Shaping a nanobody against the CRISPR-associated protein Csx16

The site examined here on Csx16, a CRISPR-associated protein from Piscirickettsiaceae, poses a problem of mixed chemistry. Aromatic and aliphatic side chains from a helix, a loop and several strands lie among charged and polar groups. A binder has to cover the oily surface while offering partners to any polar groups it shields from water. All structures and outcomes described here were computed, and none was measured in an experiment.

The target sequence, which may be one domain of the protein, was: MSTLLVTRHVGTIDWLERQGFRVEKVLQHLDIDSVLTGDKVVGNLPIQLAAEVCEKGGRYFHLEVAVPFEYRGKELSAELLDEFNAQISEFKITRVVDGA

The starting nanobody, 124 residues long, was: EVQLVESGGGLVRAGGSLRLSCAASLRTSNFSNYVMGWFRQDPGKEREFVAAIIMIFGDTSYPDSVKGRFTISKDNARNAVYLQMNNLKPEDTAVYYCAVRKLGTRFTTGAPYWGQGTQVTVSS

In silico complex, binder last:
Amino acid sequence: MSTLLVTRHVGTIDWLERQGFRVEKVLQHLDIDSVLTGDKVVGNLPIQLAAEVCEKGGRYFHLEVAVPFEYRGKELSAELLDEFNAQISEFKITRVVDGA
Amino acid sequence: EVQLVESGGGLVRAGGSLRLSCAASLRTSNFSNYVMGWFRQDPGKEREFVAAIIMIFGDTSYPDSVKGRFTISKDNARNAVYLQMNNLKPEDTAVYYCAVRKLGTRFTTGAPYWGQGTQVTVSS
Repeated sequence: MSTLLVTRHVGTIDWLERQGFRVEKVLQHLDIDSVLTGDKVVGNLPIQLAAEVCEKGGRYFHLEVAVPFEYRGKELSAELLDEFNAQISEFKITRVVDGA
Repeated sequence: EVQLVESGGGLVRAGGSLRLSCAASLRTSNFSNYVMGWFRQDPGKEREFVAAIIMIFGDTSYPDSVKGRFTISKDNARNAVYLQMNNLKPEDTAVYYCAVRKLGTRFTTGAPYWGQGTQVTVSS
């Protein structure tokens, strides 16, 4: 099993590694067919893709950060992510396929 | 703000086992974005890292001196971690401290919060 970080931002990689996480793959886009049971997927996936991660037995972790207006679109360093109180939340997402 | 309560220390013969517990007691119950772990200290020496677990991921880390003998585990619902210590040796004798720190860079999270410690004594 692997920890897959889906991001374009080197600051996120650095931030996670400073916490002692071992990030084994960094992807700009997740190849859902490559997700194995027990894989940890960290990022900001569209909800339908996060649901597919969970369906495959993977674990989805959403990166939460409140980016101030003046920093939108800018590269965020690990120091800025920490300053903005970046957090990770695990979600179990299930597509509703039958009538509830 | 965070209070850590260690328990489970004691006196044991070499080759024996002990299980330490550490529970966080605080107003918030969400420790998922924290690293919890154990350090130990002999009198007059610096604290030595023993084990850590990243609460949200469950990933663990150990130094070579305890790898294969000690196992850290977690209970996120209770904000607790446990240290199973097997095949204890006299050199494992120390005060064991529970520690917790926020997920983040060391520069922005400050020093870890420490418990008061629990004595582990391993006799020959």

Residues are numbered sequentially along each chain, not by an antibody scheme. A script chose the substitutions, all in the binder, and each variant was built on and compared with the running best, initially the starting design.

The first variant combined I56V, F57W and L103F. In the binder's CDR2 loop, Ile56 had packed against the target's Phe61, Ile88 and Ser89 and made a backbone hydrogen bond to its Arg59, while Phe57 lay against the target's Phe21, Lys40, Val42, Phe61 and Ile88. Leu103, in CDR3, had touched the target's Gln19. The variant was a poorer predicted binder and was dropped. It could not be placed reliably on the target, so there were no new contacts to read. Tryptophan may have been too bulky for the space, but the other substitutions could equally have been responsible.

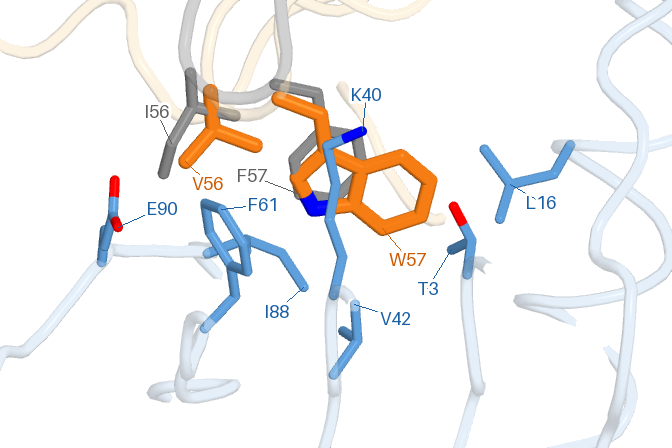
F57W and I56V near the target's Val42, Phe61 and Ile88, with old side chains in gray, new ones in orange and target residues in blue. Each close-up shows one of several predicted models, with close polar atoms joined by dashes; the text counts only contacts that most of the models share.

Next, F57E was paired with L103F, replacing the same ring beside the target's Val42 and Phe61 and the same leucine beside its Gln19. This pair was expected to hurt and was discarded. Again no dependable pose emerged. Burying a carboxylate among hydrophobic groups is costly, although L103F, common to both variants so far, remained a suspect.

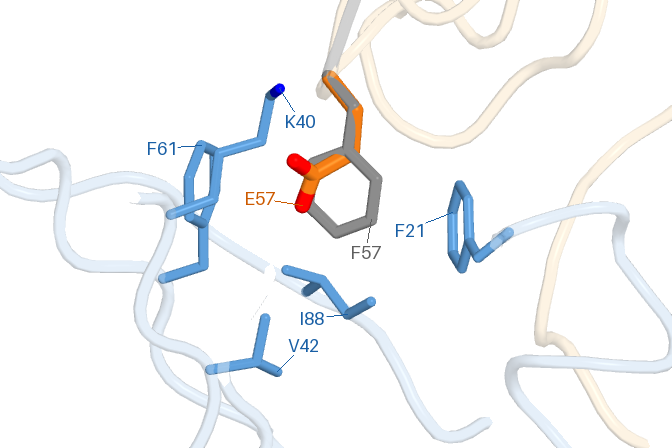
F57E laid onto the earlier design's pose, with the target's Phe21, Lys40, Val42, Phe61 and Ile88.

G104D and T108H both fell in CDR3. Gly104 had hydrogen-bonded through its backbone to the target's Gln19, and Thr108 had no lasting contact. The result was a poorer predicted binder, so the starting design stayed. Its placement was uncertain. Glycine permits backbone angles that other residues resist, and the loop may have needed that freedom.

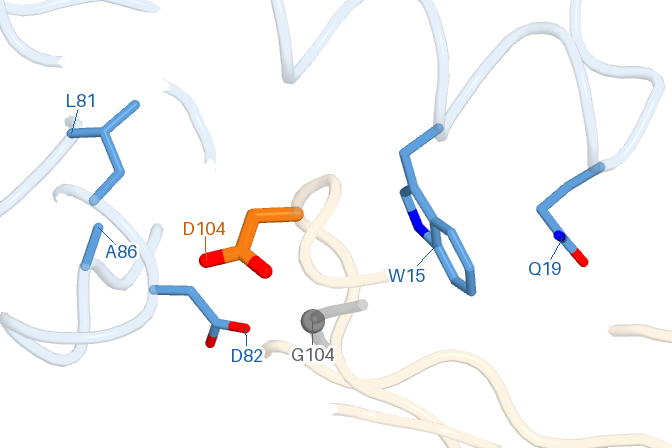
G104D with the target's Trp15, Gln19 and Asp82.

Another variant carried I54M in CDR2 and T105G in CDR3. Ile54 had rested on the target's Phe21, and Thr105 had hydrogen-bonded to its Asp82. These substitutions were expected to help, and both entered the running best. Met54 still met Phe21, and Gly105 reached Asp82 through its backbone. The binder's Phe57 exchanged its packing on the target's Lys40 for a backbone hydrogen bond, while the binder's Asn33 stopped packing on the target's Ile88. Replacing two beta-branched residues with more flexible ones may have let the loops settle, though neither was tested alone.

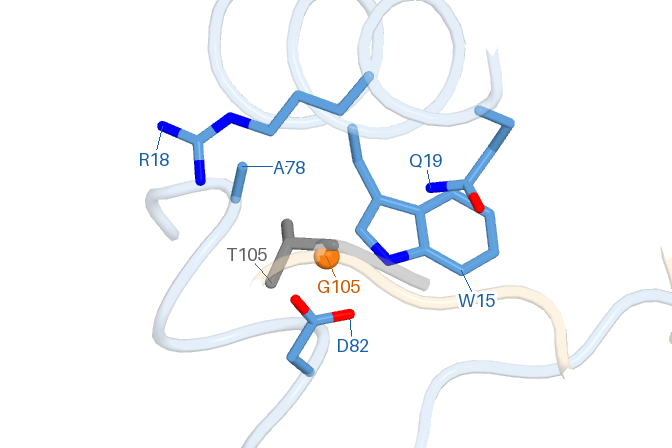
T105G with the target's Trp15, Arg18, Gln19 and Asp82.

N33M, D59E and G105R followed. Asn33, in CDR1, had touched the target's Gln87 and hydrogen-bonded to the backbone of its Ile88. Asp59, in CDR2, had formed a salt bridge with the target's Lys40, hydrogen-bonded to Thr3 and packed on Thr3 and Phe21, while Gly105 held the link to Asp82. Together the substitutions were expected to hurt greatly, and none was kept. The model found no trustworthy arrangement. Methionine lacks asparagine's hydrogen-bonding amide, and arginine demands far more room than glycine, so several causes were plausible.

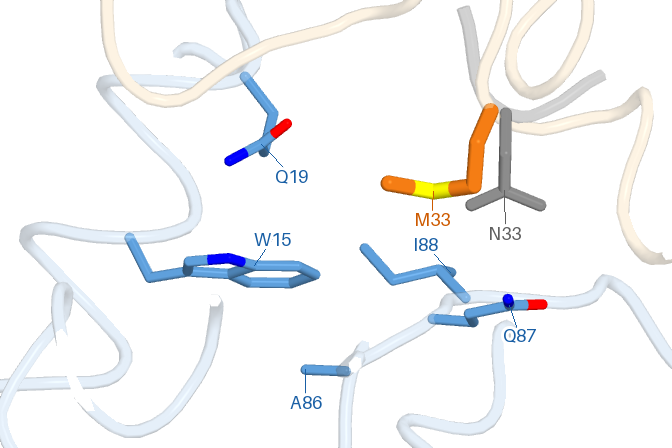
N33M with the target's Ala86, Gln87 and Ile88.

I56V then returned alongside R101I. Ile56 had been lying against the target's Phe61 and Ile88, and Arg101, in CDR3, only grazed its Arg18 and Gln19. This was a much poorer predicted binder and was set aside. It yielded no reliable pose. Both variants containing Val56 had lost ground, suggesting that isoleucine's extra carbon filled useful space, although other substitutions accompanied it each time.

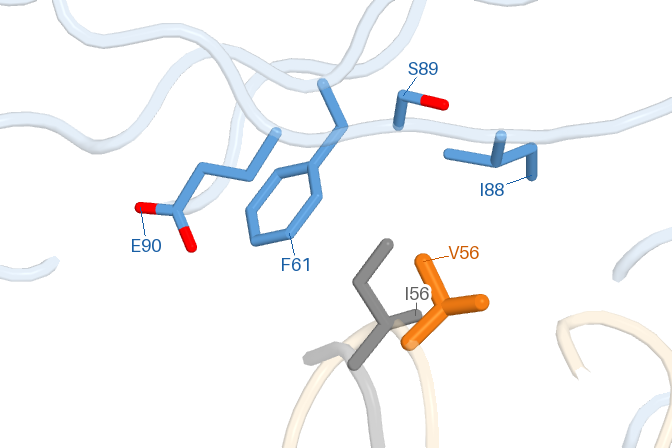
I56V with the target's Phe61, Ile88, Ser89 and Glu90.

The next variant brought together G58D, D59L and R106Y. Gly58, in CDR2, had only brushed the target's Lys40, Asp59 bridged to that lysine from beside Thr3 and Phe21, and Arg106, in CDR3, had no steady partner. The combination was a much better predicted binder and became the running best. Asp58 took over the salt bridge, Leu59 packed on the target's Phe21 and Val23, and Tyr106 both packed against and hydrogen-bonded to the target's Arg18. The binder's Ala52, Phe57 and Leu103 gained contacts with the target's Phe21, Thr3 and Ile88, respectively, though Phe57 lost its hydrogen bond to Lys40. Moving the charge one position along probably preserved the ion pair while giving the hydrophobic surface a more suitable neighbor. Tyrosine also removed a positive charge near Arg18, and the credit could not be divided.

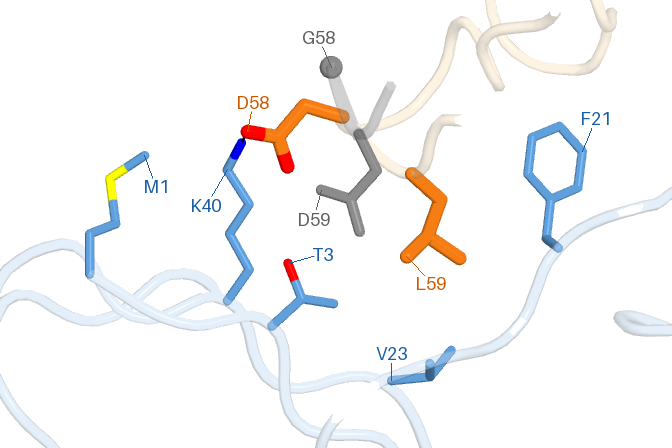
D59L and G58D with the target's Thr3, Phe21, Val23 and Lys40.

V35I and S61M enlarged two binder residues that touched the target's Phe21. Val35 sat in CDR1, and Ser61, in CDR2, also hydrogen-bonded to the backbone of the target's Gly20. The pair was expected to hurt and was not retained. Ile35 added contact with the target's Gln19, but Met61 merely packed on Gly20, and the binder's Ala52 and Phe57 lost their new contacts. Extra bulk apparently did not repay the loss of serine's hydrogen bond.

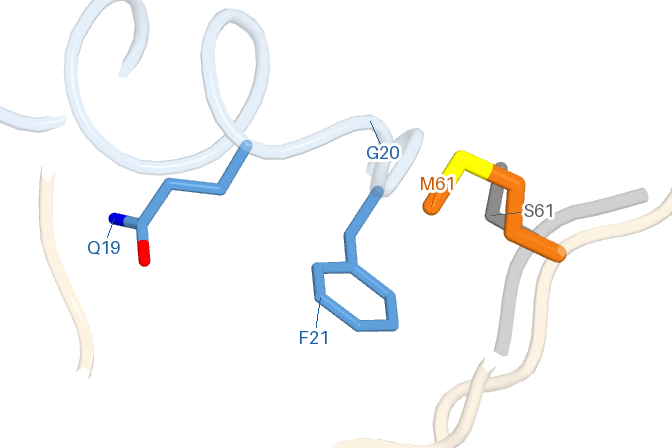
S61M with the target's Gln19, Gly20 and Phe21.

L103S, G104I and G105W rewrote a stretch of CDR3. Leu103 had packed on the target's Trp15, Gln19 and Ile88, and the glycines had made backbone hydrogen bonds to its Gln19 and Asp82. The variant was a far poorer predicted binder, leaving the running best unchanged. In a shifted pose, Ser103 hydrogen-bonded to Asp82, Ile104 touched Ile88, and Trp105 spread across the target's Thr12, Leu63, Leu81, Asp82, Ala86 and Ile88, hydrogen-bonding to the Ala86 backbone. However, the binder's Tyr106 left the target's Arg18, and its Val35 left Phe21. An impressive new patch of contacts had seemingly come at the expense of existing ones.

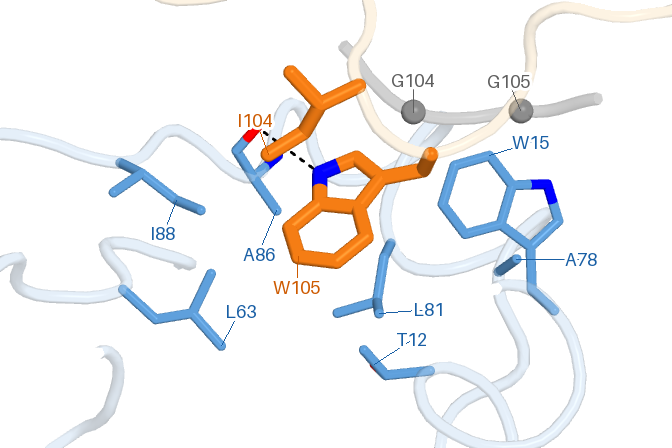
G105W and G104I with the target's Trp15, Leu63, Leu81 and Ile88, the old binder laid onto the new pose.

T60F and S61Y placed aromatic rings in CDR2. Thr60 had scarcely reached the target's Phe21, whereas Ser61 packed on it and bonded to the Gly20 backbone. These substitutions were expected to hurt badly and were dropped. Phe60 still made little contact, Tyr61 only packed on Gly20, and the binder's Ala52 came away from Phe21. As with Met61, a larger residue had lost the hydrogen bond, suggesting that this spot suited a small polar side chain.

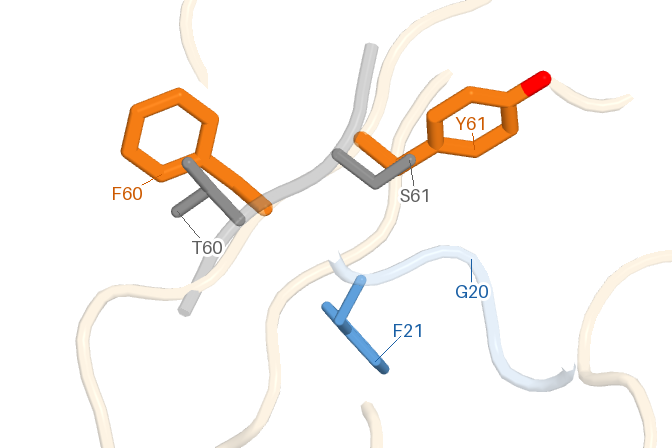
S61Y and T60F with the target's Gly20 and Phe21.

N33W, I53V and G104Q spanned all three CDRs. Asn33 had contacted the target's Gln87 and the Ile88 backbone, Ile53 had skimmed its Phe21, and Gly104 had bonded to its Gln19. A much poorer predicted binder resulted, and it too was discarded. No pose was dependable. Aspartate, isoleucine and glutamine at position 104 had now all appeared in losing variants, consistent with a need for glycine but short of proof.

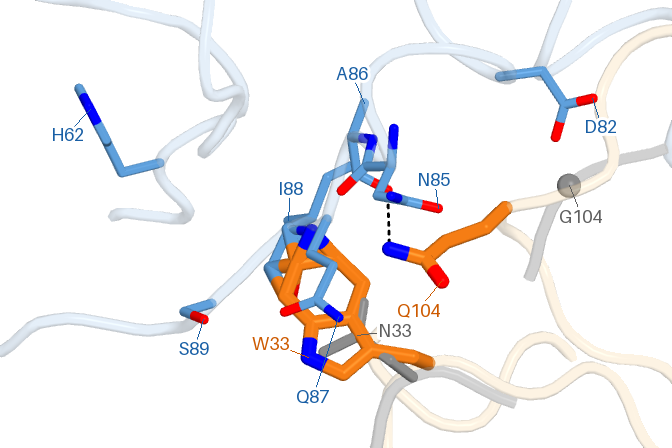
G104Q and N33W with the target's Asp82, Ala86, Gln87 and Ile88.

In the variant with I53L, D58S and L103N, Ile53 had been only marginally in touch with the target's Phe21, Asp58 had paired with its Lys40, and Leu103 had covered its Trp15, Gln19 and Ile88. The set was expected to hurt severely, so the running best stood. The complex could not be modelled with confidence. Serine cannot form a salt bridge, which offered one likely explanation.

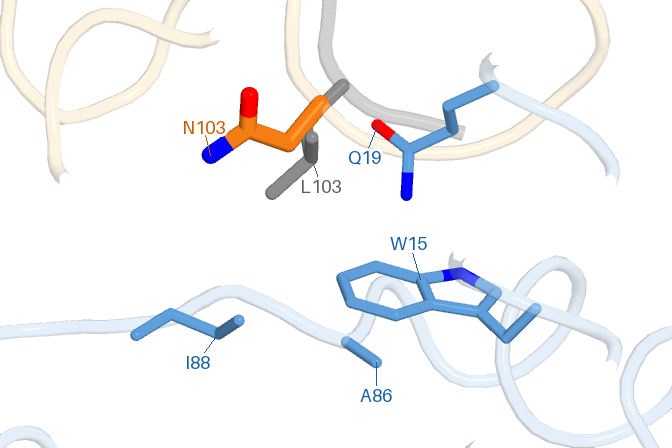
L103N with the target's Trp15, Gln19, Ala86 and Ile88.

F57L, R101A and L103R came next. Phe57 had packed on the target's Thr3, Val42, Phe61 and Ile88, Arg101 had no persistent contact, and Leu103 still lay against Trp15, Gln19 and Ile88. This variant was a better predicted binder, and all three substitutions joined the running best. Leu57 kept Val42 and Phe61 and regained the backbone hydrogen bond to the target's Lys40. Arg103 hydrogen-bonded to the target's Gln87, while Ala101 had no steady contact. The binder's Ser61 moved its hydrogen bond from the target's Gly20 backbone to that of Gln19, Tyr106 gained one to the target's Trp15 backbone, and the binder's Asn33 lost its contacts. Leucine may have filled the hydrophobic patch adequately while letting the backbone approach Lys40, but no substitution was isolated.

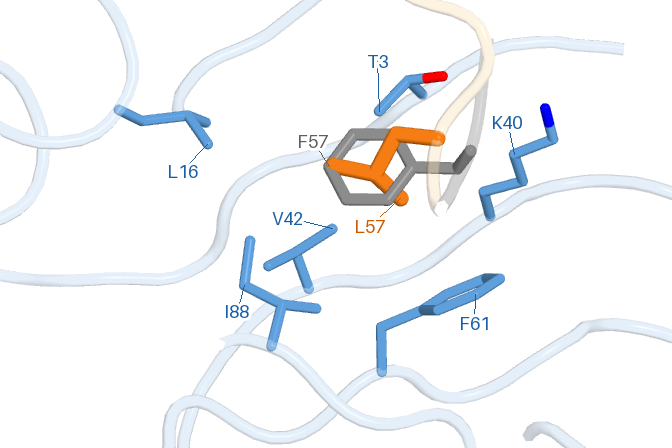
F57L with the target's Lys40, Val42, Phe61 and Ile88.

V35I reappeared with L59F and Y106D. Val35 and Leu59 had both rested on the target's Phe21, while Tyr106 packed on its Arg18 and Phe21 and hydrogen-bonded to the backbone of Trp15 and Leu16. The variant was a far poorer predicted binder and was rejected. The pose shifted, with Ile35 staying on Phe21 and Phe59 extending to the target's Thr3, Leu16 and Val23. Asp106 hardly reached Arg18 despite its opposite charge, and the binder's Leu57 lost its bond to Lys40. Aspartate was probably too short to replace tyrosine's ring and hydroxyl, though the bulkier neighbors of Phe21 may have contributed.

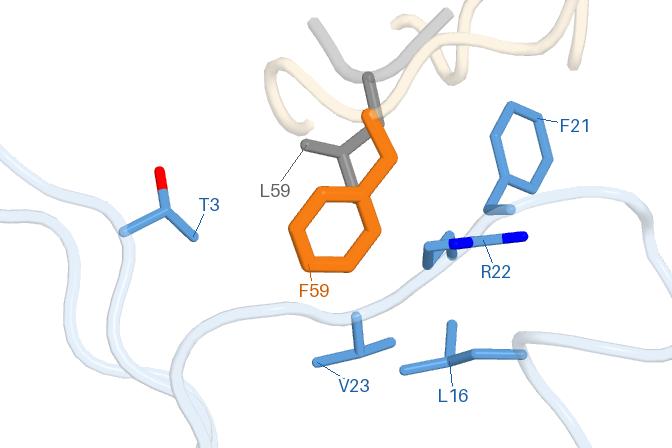
L59F with the target's Thr3, Leu16, Phe21 and Val23.

T28G and M36A changed CDR1 residues that had no regular contact with the target. They were expected to hurt and were not carried forward. Neither new residue gained a steady contact, yet the binder's Tyr106 traded its bond to the target's Trp15 for one to Asp82, and Ser61 switched back to Gly20. The contacts did not clearly explain the loss, and weakened support within the nanobody was one possibility.

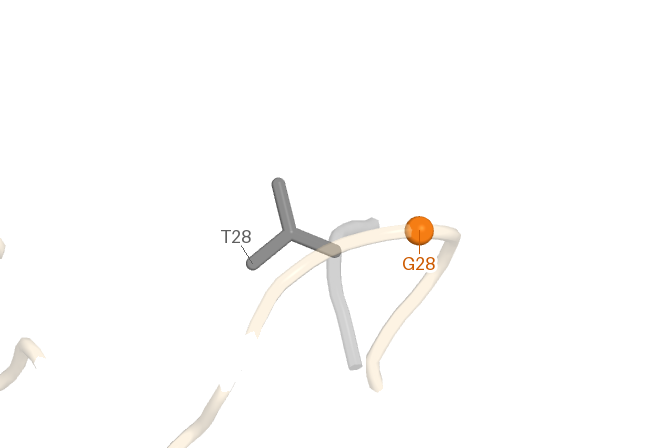
T28G with the old binder laid onto the new pose and no target residue close enough to be drawn.

Another variant combined A52N, L57A and Y106E. Ala52, in CDR2, had touched the target's Phe21, Leu57 had engaged its Lys40, Val42 and Phe61, and Tyr106 had lain along its Trp15, Leu16, Arg18 and Phe21. These substitutions were expected to hurt greatly and were abandoned. No credible placement was found. Each reduced hydrophobic cover or made it polar, so any could have been to blame.

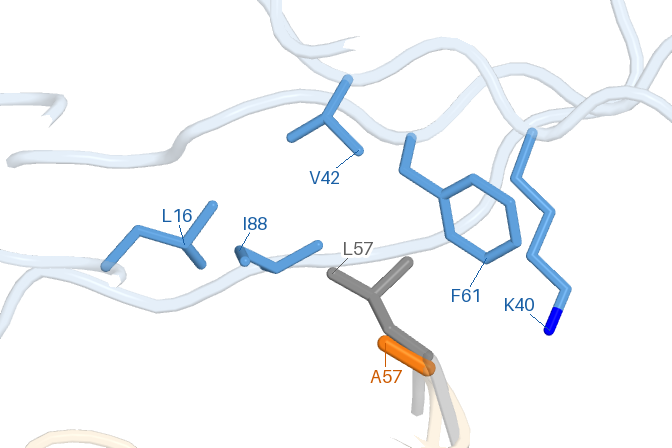
L57A laid onto the earlier design's pose, with the target's Lys40, Val42, Phe61 and Ile88.

The best design overall therefore carried I54M, F57L, G58D, D59L, R101A, L103R, T105G and R106Y. It was a far better predicted binder than the start, although its modelled interface was only moderately confident.

Its sequence was: EVQLVESGGGLVRAGGSLRLSCAASLRTSNFSNYVMGWFRQDPGKEREFVAAIMMILDLTSYPDSVKGRFTISKDNARNAVYLQMNNLKPEDTAVYYCAVAKRGGYFTTGAPYWGQGTQVTVSS

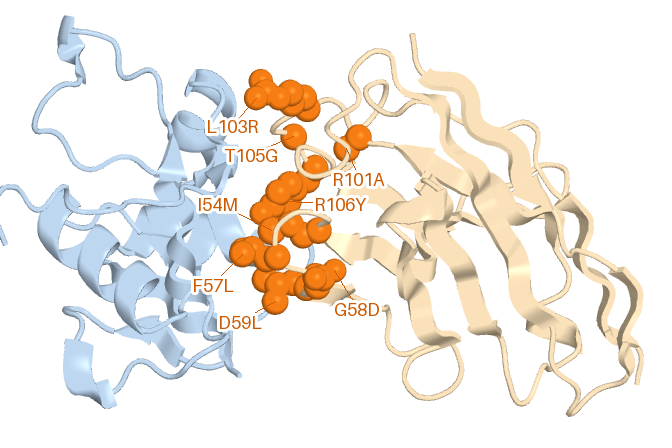
The whole final complex, with the target in pale blue, the binder in pale orange and side chains that differ from the start as orange spheres.

The predictions favored a close hydrophobic fit around the target's Phe21, supplied by the binder's Val35, Ala52, Met54 and Leu59, with Ile56 and Leu57 covering the target's Val42, Phe61 and Ile88. Around that core they favored an acid at binder position 58 for the target's Lys40, a small serine at 61 for the backbone near Gln19 and Gly20, and tyrosine at 106 to lie against Arg18 and bond to the helix backbone. The binder's Arg103 reached the target's Gln87, and its Phe107 packed on Gln19 and made a backbone hydrogen bond to it. Because substitutions always came in groups, the cautions are tentative: the predictions disfavored variants with bulk at 61, side chains in place of the glycines at 104 and 105, a shorter residue at 56, an acidic, tiny or very large residue at 57, no charge at 58, or an acid at 106.